# Designing a Small Protein to Fit a Greasy Groove with a Charged Rim

A binding site that is part oil and part charge asks two things of a binder at once. It wants nonpolar side chains that fill its hollows, and it wants polar partners where those hollows give way to the edge. This site also includes exposed strand, whose backbone needs hydrogen-bonding partners of its own.

The target is a DUF2461 domain-containing protein from Cytophagales, a member of a family named for its unknown function. Its site combines helices and strands rich in leucine, valine, isoleucine and phenylalanine with several arginines nearby. The structures and binding outcomes described here all come from computation; none has been measured in a laboratory.

Target sequence: MALFLLHKNDRSQTDPEPYKRRFGSGLVPGGRHAERAGYYLALSPDGQSWLRAGRFTPTPAELAAIRQEIHYSSDEFHRRIEDPELLRHFPNALDMSAPQLTRPPRGYAADDPELPWLKLKSFGVGRLFSDEEALGPDFIDRVVAGIAAARPWVEFLNTALHAE

The binder is a 78-residue miniprotein. Its first helix lies over the nonpolar surface, touching target residues such as Phe23, Leu135, Ile140 and Val144. Its first strand runs near the target's own strands, and acidic side chains elsewhere reach for target Arg21 and Arg32.

Starting design: MKLKRLALALVEVMLKFGGESWPLFVRVENDDKVKGAVLEWDENADEKLEEAREKIEEAESEEEVVEALEEFFEEEEE

Structure prediction before any mutation:
Amino acid sequence: MALFLLHKNDRSQTDPEPYKRRFGSGLVPGGRHAERAGYYLALSPDGQSWLRAGRFTPTPAELAAIRQEIHYSSDEFHRRIEDPELLRHFPNALDMSAPQLTRPPRGYAADDPELPWLKLKSFGVGRLFSDEEALGPDFIDRVVAGIAAARPWVEFLNTALHAE
Amino acid sequence: MKLKRLALALVEVMLKFGGESWPLFVRVENDDKVKGAVLEWDENADEKLEEAREKIEEAESEEEVVEALEEFFEEEEE
Repeated sequence: MALFLLHKNDRSQTDPEPYKRRFGSGLVPGGRHAERAGYYLALSPDGQSWLRAGRFTPTPAELAAIRQEIHYSSDEFHRRIEDPELLRHFPNALDMSAPQLTRPPRGYAADDPELPWLKLKSFGVGRLFSDEEALGPDFIDRVVAGIAAARPWVEFLNTALHAE
Repeated sequence: MKLKRLALALVEVMLKFGGESWPLFVRVENDDKVKGAVLEWDENADEKLEEAREKIEEAESEEEVVEALEEFFEEEEE
């Protein structure tokens, strides 16, 4: 499920810009309404194509689950998010620029080694494509490779989000 | 035409990652309105995507590209 088509209100309340021609696709285990991390591709002219992977608008319960997994499985978390293949496709790693908590989440100490990641409210990686890249001969291969590179990260998130 | 090539690229990505547990959708926005179209993954999804690809390849205008995508995907009013 693509983030920009989550519900009808996006069209009526959050679309102040002129319409643009845009194609999007989401690959989510369990379908577009599942509460799971996925992969999202958007293709648009004017340098506005992108590939994203993760969980971008988690509920409070989902945040708690992801934070517990980061804290409890910190070695595995770092192995997945610091994977050289992931960083080759997503060099900025997790989006640290989105709004986040100013204090430790409830139940976590201020000196927790994972605190910078525990304070996030969005858990995804992303990259932009120029028009030259999106229209270039290697584009589909780059998208396929990016999805494959992000799969261990998406699986980490879905381990956290899966009931069990 | 850029729109045609982008639409073809999207279909090719969808064909590589299709499957029963990976529902796909396509959002198509015109200059005048935002439209959404949804392809729920089913046993016929690959065939629908291949037919859409052929119609997109034959398209001679941006409107025909949009029509080809809309024909194969159910519109979702959200």

In each round, mutations are tried on the working design, which changes only when the model favors the new version.

## Round 1: L3W/A7F/E29W/G36F

What happens when four positions, two on the first helix and two on the strands, all receive large aromatic side chains? The modelled interface deteriorates, and the working design stays as it is. Before the change, binder Leu3 rests on target Arg21 and Phe23, and Ala7 also sits against Phe23. Glu29 makes only faint contact with Lys20, Arg21 and Arg22, while Gly36 has no lasting contact. The model cannot place the mutant reliably, so its new contacts can't be read. Crowding around Phe23 is a possible reason, but the four mutations cannot be separated.

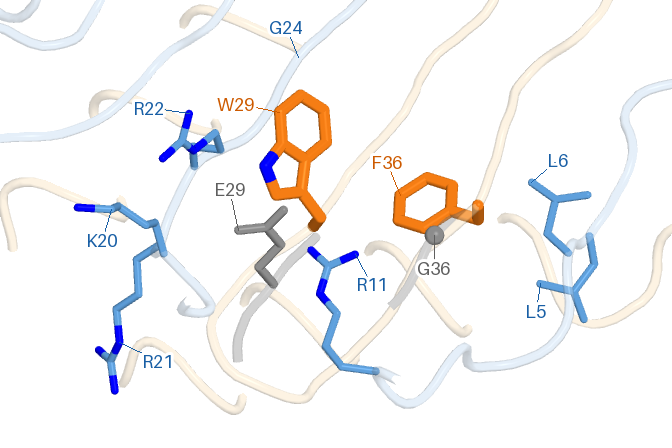
E29W and G36F near target Lys20, Arg21, Arg22 and Leu5, with the old side chains in gray, the new ones in orange and the target's residues in blue. In every panel, a dashed line is a polar contact in that particular model; the description keeps to bonds found in a majority of the models.

## Round 2: L24F/V28A

Can the first strand trade bulk between two positions, gaining a ring at 24 and shrinking at 28? By the model, binding is about as likely as before, so the mutations are not kept. Leu24 only grazes target Ser25 and Gly26, whereas Phe24 settles against Leu27. Ala28 still touches target Phe23, as Val28 did. The binder shifts in its modelled position, and Phe25 loses its contact with target Ala2. The larger ring's new nonpolar contact may simply be offset by what is lost elsewhere.

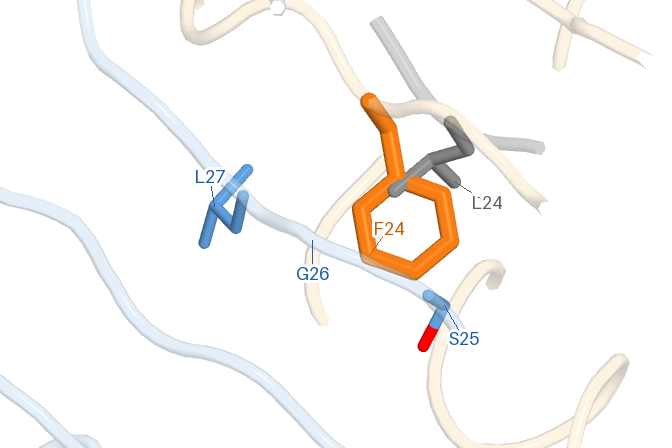
L24F beside target Ser25, Gly26 and Leu27.

## Round 3: F17L

Does the first helix need an aromatic ring at position 17, or will a smaller nonpolar side chain do? The predicted binding is essentially unchanged, and Phe17 stays in the working design. Phe17 packs against target Leu27, Val144 and Ile147; Leu17 keeps the last two and gives up Leu27. Nearby, Lys16 gains a salt bridge with target Asp141, and the backbone of Phe25 gains a hydrogen bond to Ser25. Leucine is smaller but still nonpolar, which probably explains why this greasy patch accepts either.

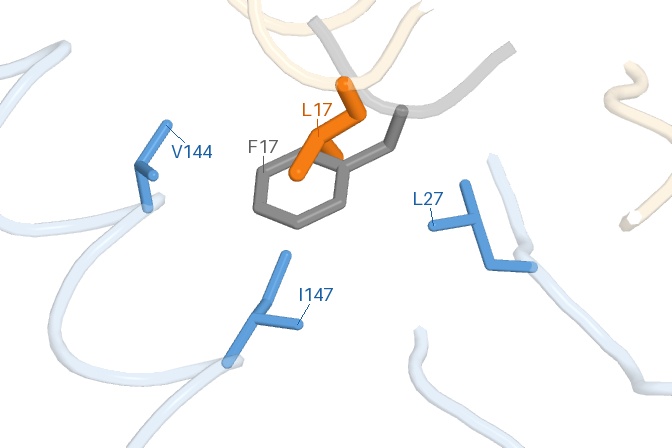
F17L beside target Leu27, Val144 and Ile147.

## Round 4: V13I

What does one extra carbon do in the middle of the first helix? The mutant is expected to be a stronger binder, and V13I is carried forward. Val13 touches target Leu41 and Val143. Ile13 keeps both and adds Ile140, while neighboring Leu10 picks up target Leu43. As this is a single mutation, the predicted gain belongs to it. The likely reason is size: isoleucine covers a little more of a nonpolar surface without bringing in any polarity.

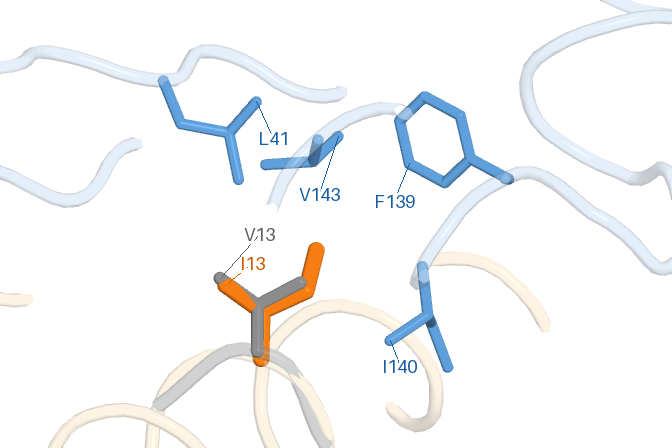
V13I among target Leu41, Phe139, Ile140 and Val143.

## Round 5: L6V/N30R/E62R/E76D

How does the design respond to a trimmed helix residue, two new arginines and a shortened acid? It is predicted to bind far more weakly, and the working design is left alone. Leu6 has been lying against target Leu43, Ser44, Pro45, Ala134 and Leu135. Glu62 forms a salt bridge with target Arg21, Glu76 forms one with Arg32, and Asn30 just brushes Lys20. No reliable arrangement emerges for the mutant. Charge offers one plausible reason, since E62R sets a positive side chain where a negative one had faced an arginine, but the blame can't be assigned within this group.

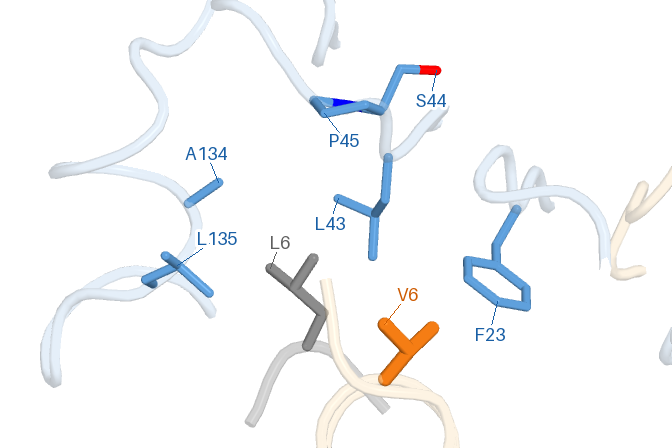
L6V near target Phe23, Leu43, Ser44, Pro45, Ala134 and Leu135.

## Round 6: A7S/R27K

Will two conservative-looking swaps, alanine to serine on the helix and arginine to lysine on the strand, pass unnoticed? They do not: the modelled interface gets worse, and neither is kept. Ala7 packs against target Phe23, while Ser7 hardly meets it. Arg27 lies on target Leu6 and pairs backbone to backbone with Gly24; Lys27 loses both interactions and has only slight contact with Phe23 and Gly24. The binder also moves, breaking the salt bridge between its Glu62 and target Arg21. Serine's polarity beside a phenylalanine may contribute, though the two mutations are not tested apart here.

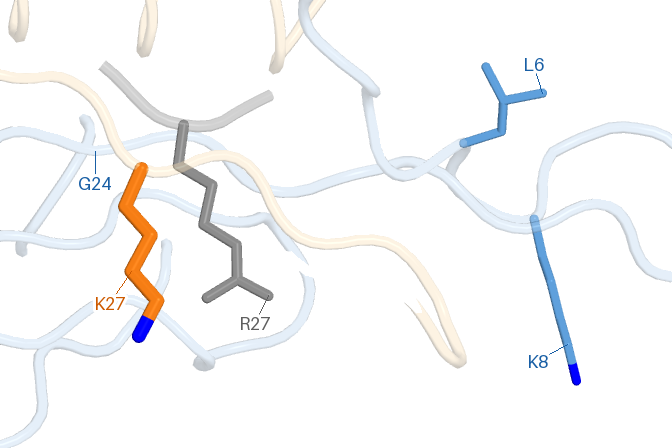
R27K near target Leu6, Lys8 and Gly24.

## Round 7: V28L/V66L/F73Y/E78H

Can four changes spread over the first strand, the third helix and the tail improve the fit together? By the model, the mutant is no more and no less likely to bind, so the working design stands. Val28 gives up its packing on target Phe23, and Leu28 only skims Arg22. Leu66 does better than Val66, moving from a glancing touch to real packing on target Arg21. Tyr73 loses the contact Phe73 had with target Leu3, and position 78 has no steady contact before or after. Leu10 also loses target Leu43. Gains and losses may cancel here.

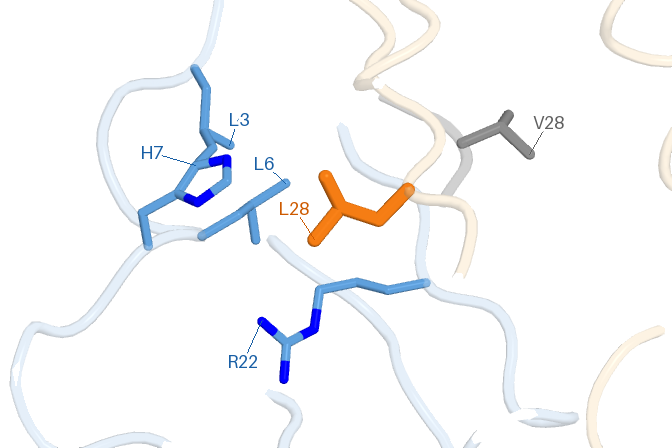
V28L near target Leu3, Leu6, His7 and Arg22, with the old binder laid onto the new pose.

## Round 8: L3I/V38S

Does it matter whether position 3 carries leucine or its branched isomer, with a serine replacing valine at 38? The prediction barely moves, and both original residues stay. Ile3 packs against target Arg21 and Phe23 just as Leu3 did. Val38 lies on target Arg32, whereas Ser38 rests on Ala2, and binder Trp22 gains a contact with target Val28. Leucine and isoleucine are equal in size and both nonpolar, which fits the unchanged contacts at position 3.

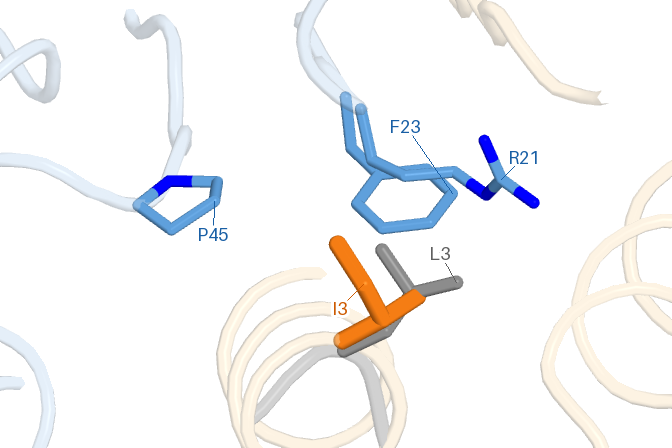
L3I beside target Arg21, Phe23 and Pro45.

## Round 9: L39Y/E78D

What if the second strand swaps a leucine for a tyrosine, and the last residue becomes a shorter acid? The predicted binding holds level, and the mutations are dropped. Leu39 touches target Met1, a contact that Tyr39 does not keep. Residue 78 has no steady partner as either glutamate or aspartate. Losing Met1 seems to cost little, which suggests that this contact carries little weight in the model.

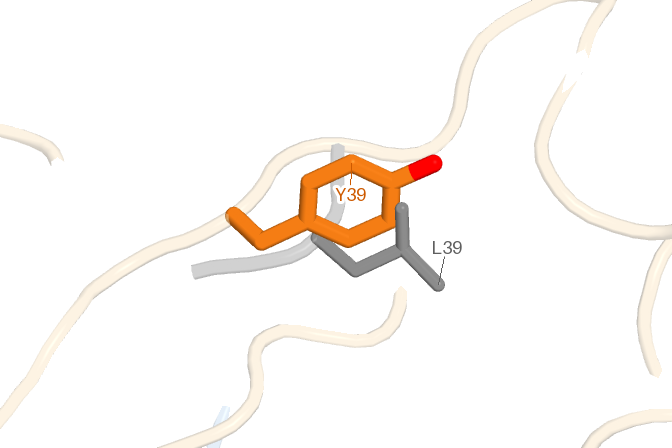
L39Y, with the old binder laid onto the new pose; no target residue is close enough to be drawn.

## Round 10: R27Q

Is the positive charge at position 27 needed? Apparently not: the modelled interface is neither improved nor harmed, and Arg27 remains. Its packing moves from target Leu6 to neighboring Leu5, and the backbone pairing with target Gly24 survives. That pairing comes from the main chain rather than the side chain, which may be why an uncharged glutamine can stand in for arginine.

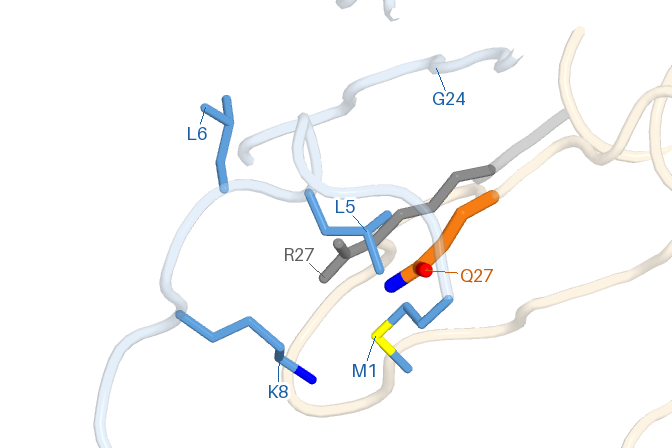
R27Q near target Met1, Leu5, Leu6, Lys8 and Gly24.

## Round 11: R5D/E12N/I13V/E63Q

How does the first helix fare with altered charges at 5 and 12 and with valine back at 13, while position 63 becomes neutral? The mutant is expected to be a weaker binder, and none of the four is adopted. In the working design, the side chain of Arg5 hydrogen-bonds to the backbone of target Leu135 and also packs on that residue. Glu12 lies against target Ile140, Ile13 covers Leu41, Ile140 and Val143, and Glu63 touches nothing steadily. The mutant has no dependable modelled placement. Shrinking Ile13 back to valine fits the decline, given round 4, but it can't be singled out.

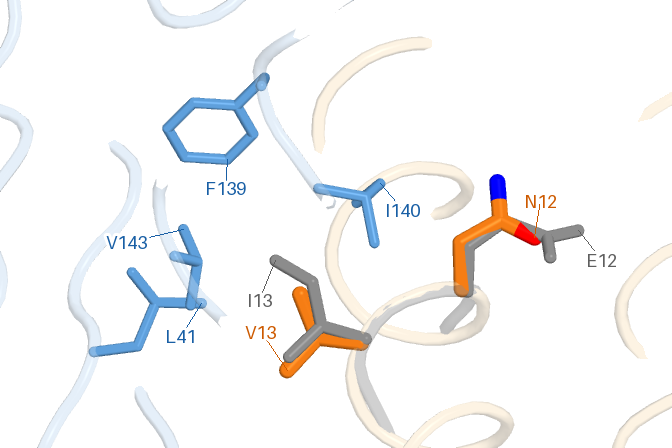
I13V and E12N near target Leu41, Phe139, Ile140 and Val143.

## Round 12: E78Q

Does removing the negative charge from the very last residue change anything? The prediction stays flat, and Glu78 is retained. Neither glutamate nor glutamine makes a steady contact with the target, so there is little at this position for the mutation to alter.

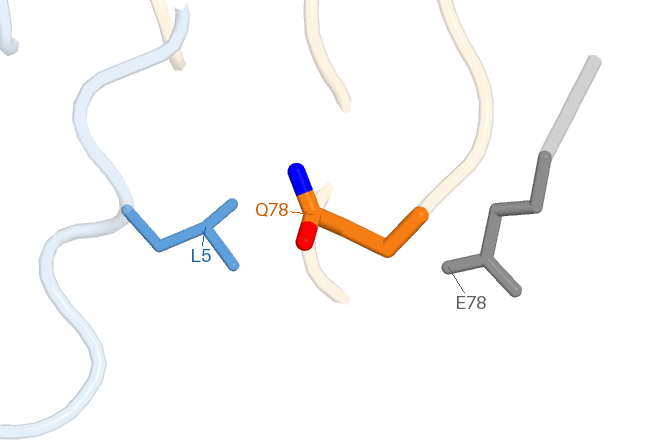
E78Q near target Leu5, with the old binder laid onto the new pose.

## Round 13: F17L/P23R/F25H/D31G

Can the first strand and its following loop be refitted while position 17 takes leucine again? The modelled interface improves, and all four mutations join the working design. Leu17 now keeps every contact of Phe17: target Leu27, Val144 and Ile147. Pro23 only packs on Gly30 and Gly31. Arg23 adds packing on Arg32, a side-chain hydrogen bond to that residue's backbone, and backbone pairing with target Val28. His25 pairs with the backbone of target Gly26, where Phe25 had a backbone hydrogen bond to Ser25, and Gly31 pairs with Lys20, which Asp31 had scarcely touched. Lys16 gains a salt bridge with target Asp141, though Leu10 loses Leu43. The added hydrogen bonding is a likely reason, but the credit belongs to the group; F17L alone was neutral in round 3.

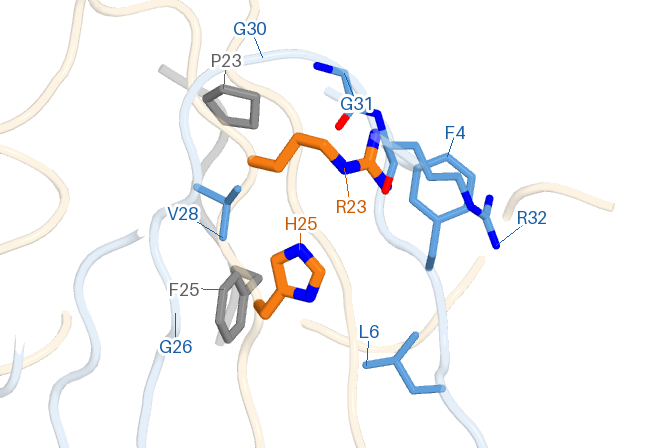
F25H and P23R near target Gly26, Val28, Gly30, Gly31 and Arg32.

## Round 14: L39F

Might a fully nonpolar ring work at position 39? It leaves the predicted binding where it was, and Leu39 stays. Like Tyr39 in round 9, Phe39 loses the contact with target Met1 and finds no steady replacement. Greater size does not seem to help at a spot with so little target surface within reach.

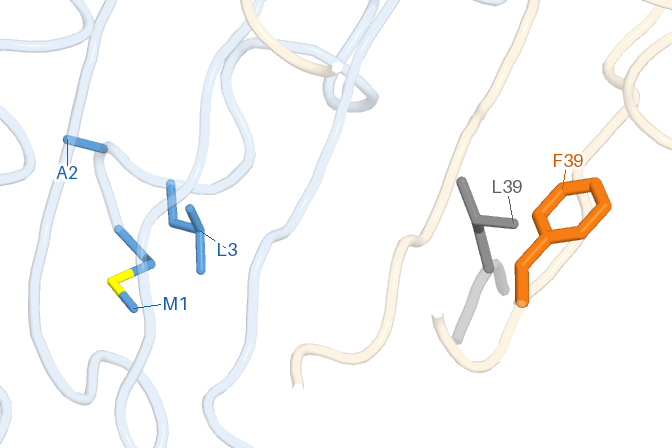
L39F near target Met1, Ala2 and Leu3.

## Round 15: G36V/V38E/D42T/F72L

Can the second strand and its surroundings be rebuilt to reach the target better? The model sees no real difference, so the working design carries on unchanged. Gly36 barely meets target Phe4, Leu5 and Leu6, and Val36 has no steady contact. Val38 packs on Phe4, while Glu38 touches Ala2, Phe4 and Arg32 only lightly. Thr42 gains a slight touch on Met1, and position 72 is out of contact either way. The Lys16 salt bridge with target Asp141 disappears, as does Leu24's packing on Leu27. The contacts alone don't explain why these losses cost nothing.

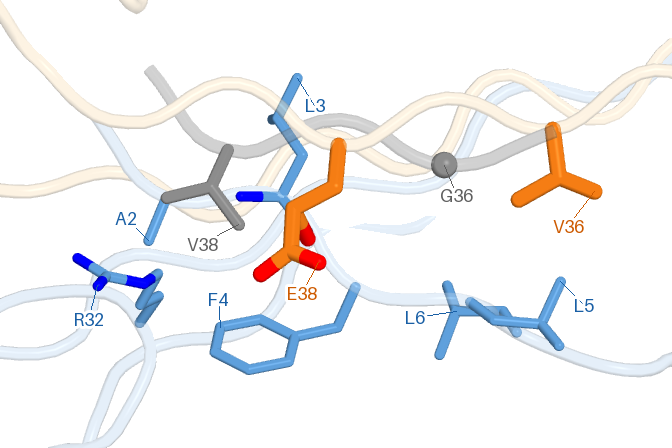
V38E and G36V near target Ala2, Leu3, Phe4, Leu5, Leu6 and Arg32.

## Round 16: N30Y/G36W

What do two aromatic residues bring, one at the end of the first strand and one on the second? The mutant is predicted to bind about as tightly as its parent, and neither is kept. Asn30 makes a side-chain hydrogen bond to target Arg21, whereas Tyr30 packs against that arginine instead. Trp36 only grazes target Ala2. Val38, Leu39 and Phe73 lose their contacts with Phe4, Met1 and Leu3 of the target. An aromatic ring can sit well against arginine, which may make up for the lost hydrogen bond.

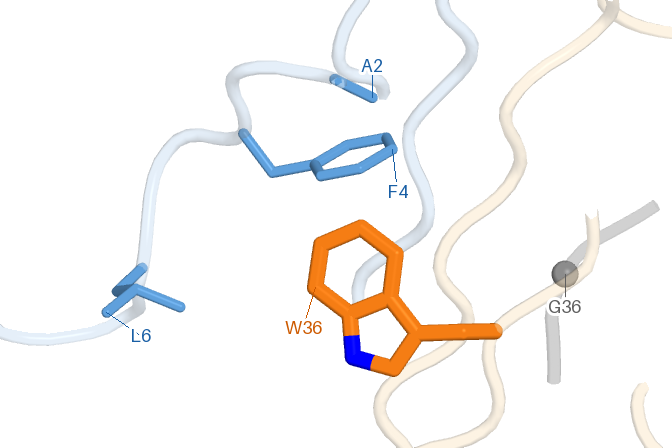
G36W near target Ala2, Phe4 and Leu6.

## Round 17: L10F/V66I

What if the first helix gains a ring at position 10 while the third helix swaps valine for isoleucine at 66? The mutant is predicted to bind far more tightly, and both mutations are carried forward. Leu10 touches only target Phe23; Phe10 reaches Phe23, Gly24, Ser25, Leu41 and Leu43. Ile66 packs on target Arg21, which Val66 had merely brushed. Ser21 also extends its backbone pairing to target Gly31, while the Lys16 salt bridge with Asp141 is lost. The larger aromatic side chain, covering more nonpolar surface, is a likely contributor, but the two mutations are not tested separately.

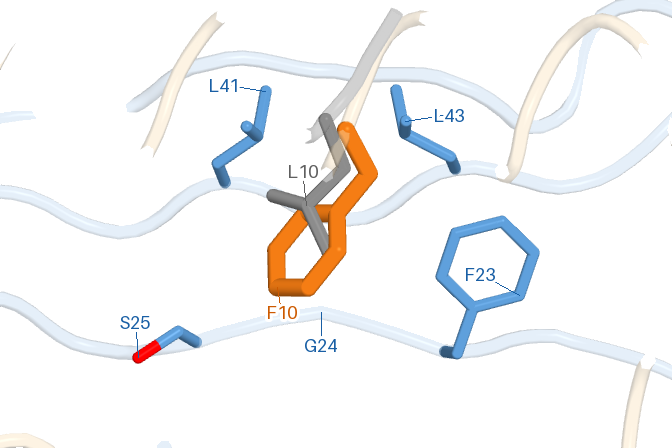
L10F among target Phe23, Gly24, Ser25, Leu41 and Leu43.

## Round 18: S21I

Would a nonpolar side chain serve better than serine in the loop before the first strand? The model's answer is a sharp no: the mutant is far less likely to bind, and Ser21 stays. Ser21 pairs through its backbone with target Gly30 and Gly31. Ile21 packs on Leu27 instead, and that pairing is gone. The binder shifts, Trp22 trades Leu27 and Val28 for Gly30 and Arg32, and Phe10 loses Gly24. Isoleucine's bulk may be what displaces the strand, and here a single mutation accounts for the whole predicted drop.

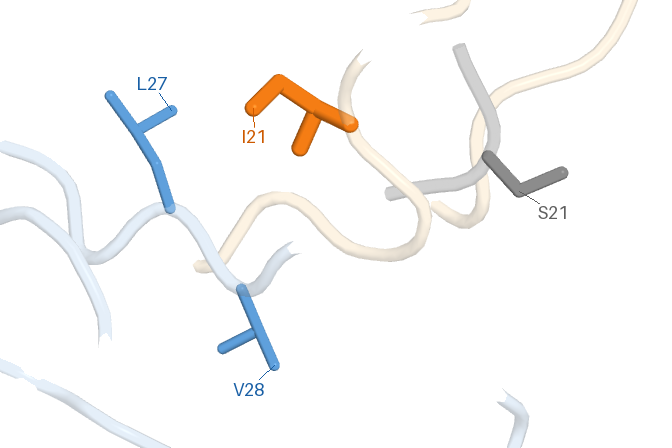
S21I near target Leu27 and Val28, with the old binder laid onto the new pose.

## The design that comes out ahead

The overall best is the product of round 17. It differs from the start by L10F, V13I, F17L, P23R, F25H, D31G and V66I, and it is predicted to bind far more tightly than the starting design.

Final design: MKLKRLALAFVEIMLKLGGESWRLHVRVENGDKVKGAVLEWDENADEKLEEAREKIEEAESEEEVIEALEEFFEEEEE

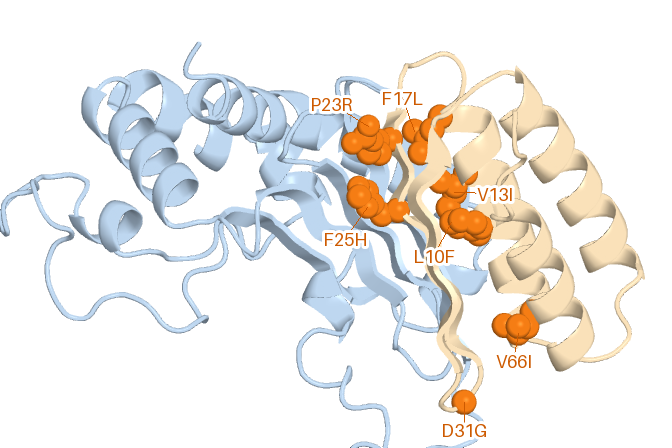
The whole final complex, with the target in pale blue, the binder in pale orange and the side chains that differ from the start shown as orange spheres.

## What this target wants from a binder

The predictions favor a first helix with a well-filled nonpolar face. Position 13 wants isoleucine over valine, the clearest single gain here. Position 10 appears to want a large aromatic residue against target Phe23, Leu41 and Leu43, though that evidence is shared with V66I. Leucine or phenylalanine serves at 17, and leucine or isoleucine at 3. Leucine at 6 and small, nonpolar alanine at 7 look worth keeping, since every group that changed them did worse, but none isolates them.

The first strand is predicted to work largely through its backbone, pairing with the target's strand and nearby loops. Ser21 should stay, because isoleucine there is strongly disfavored. Arginine at 23, histidine at 25 and glycine at 31 are supported only as a set. Position 27 accepts arginine or glutamine, while lysine appeared only in a pair that did worse.

Near target Arg21, the model's best design has an acid at 62 and isoleucine at 66. Placing a positive charge at 62 is a risk, though an unproven one. Changes at 39 and 78 made little difference wherever they were tried, so effort is better spent on the helix face and the pairing strand. Above all, the predictions advise against adding bulk without regard to place: it helps where open nonpolar surface is waiting, and can hurt where the backbone needs to come close.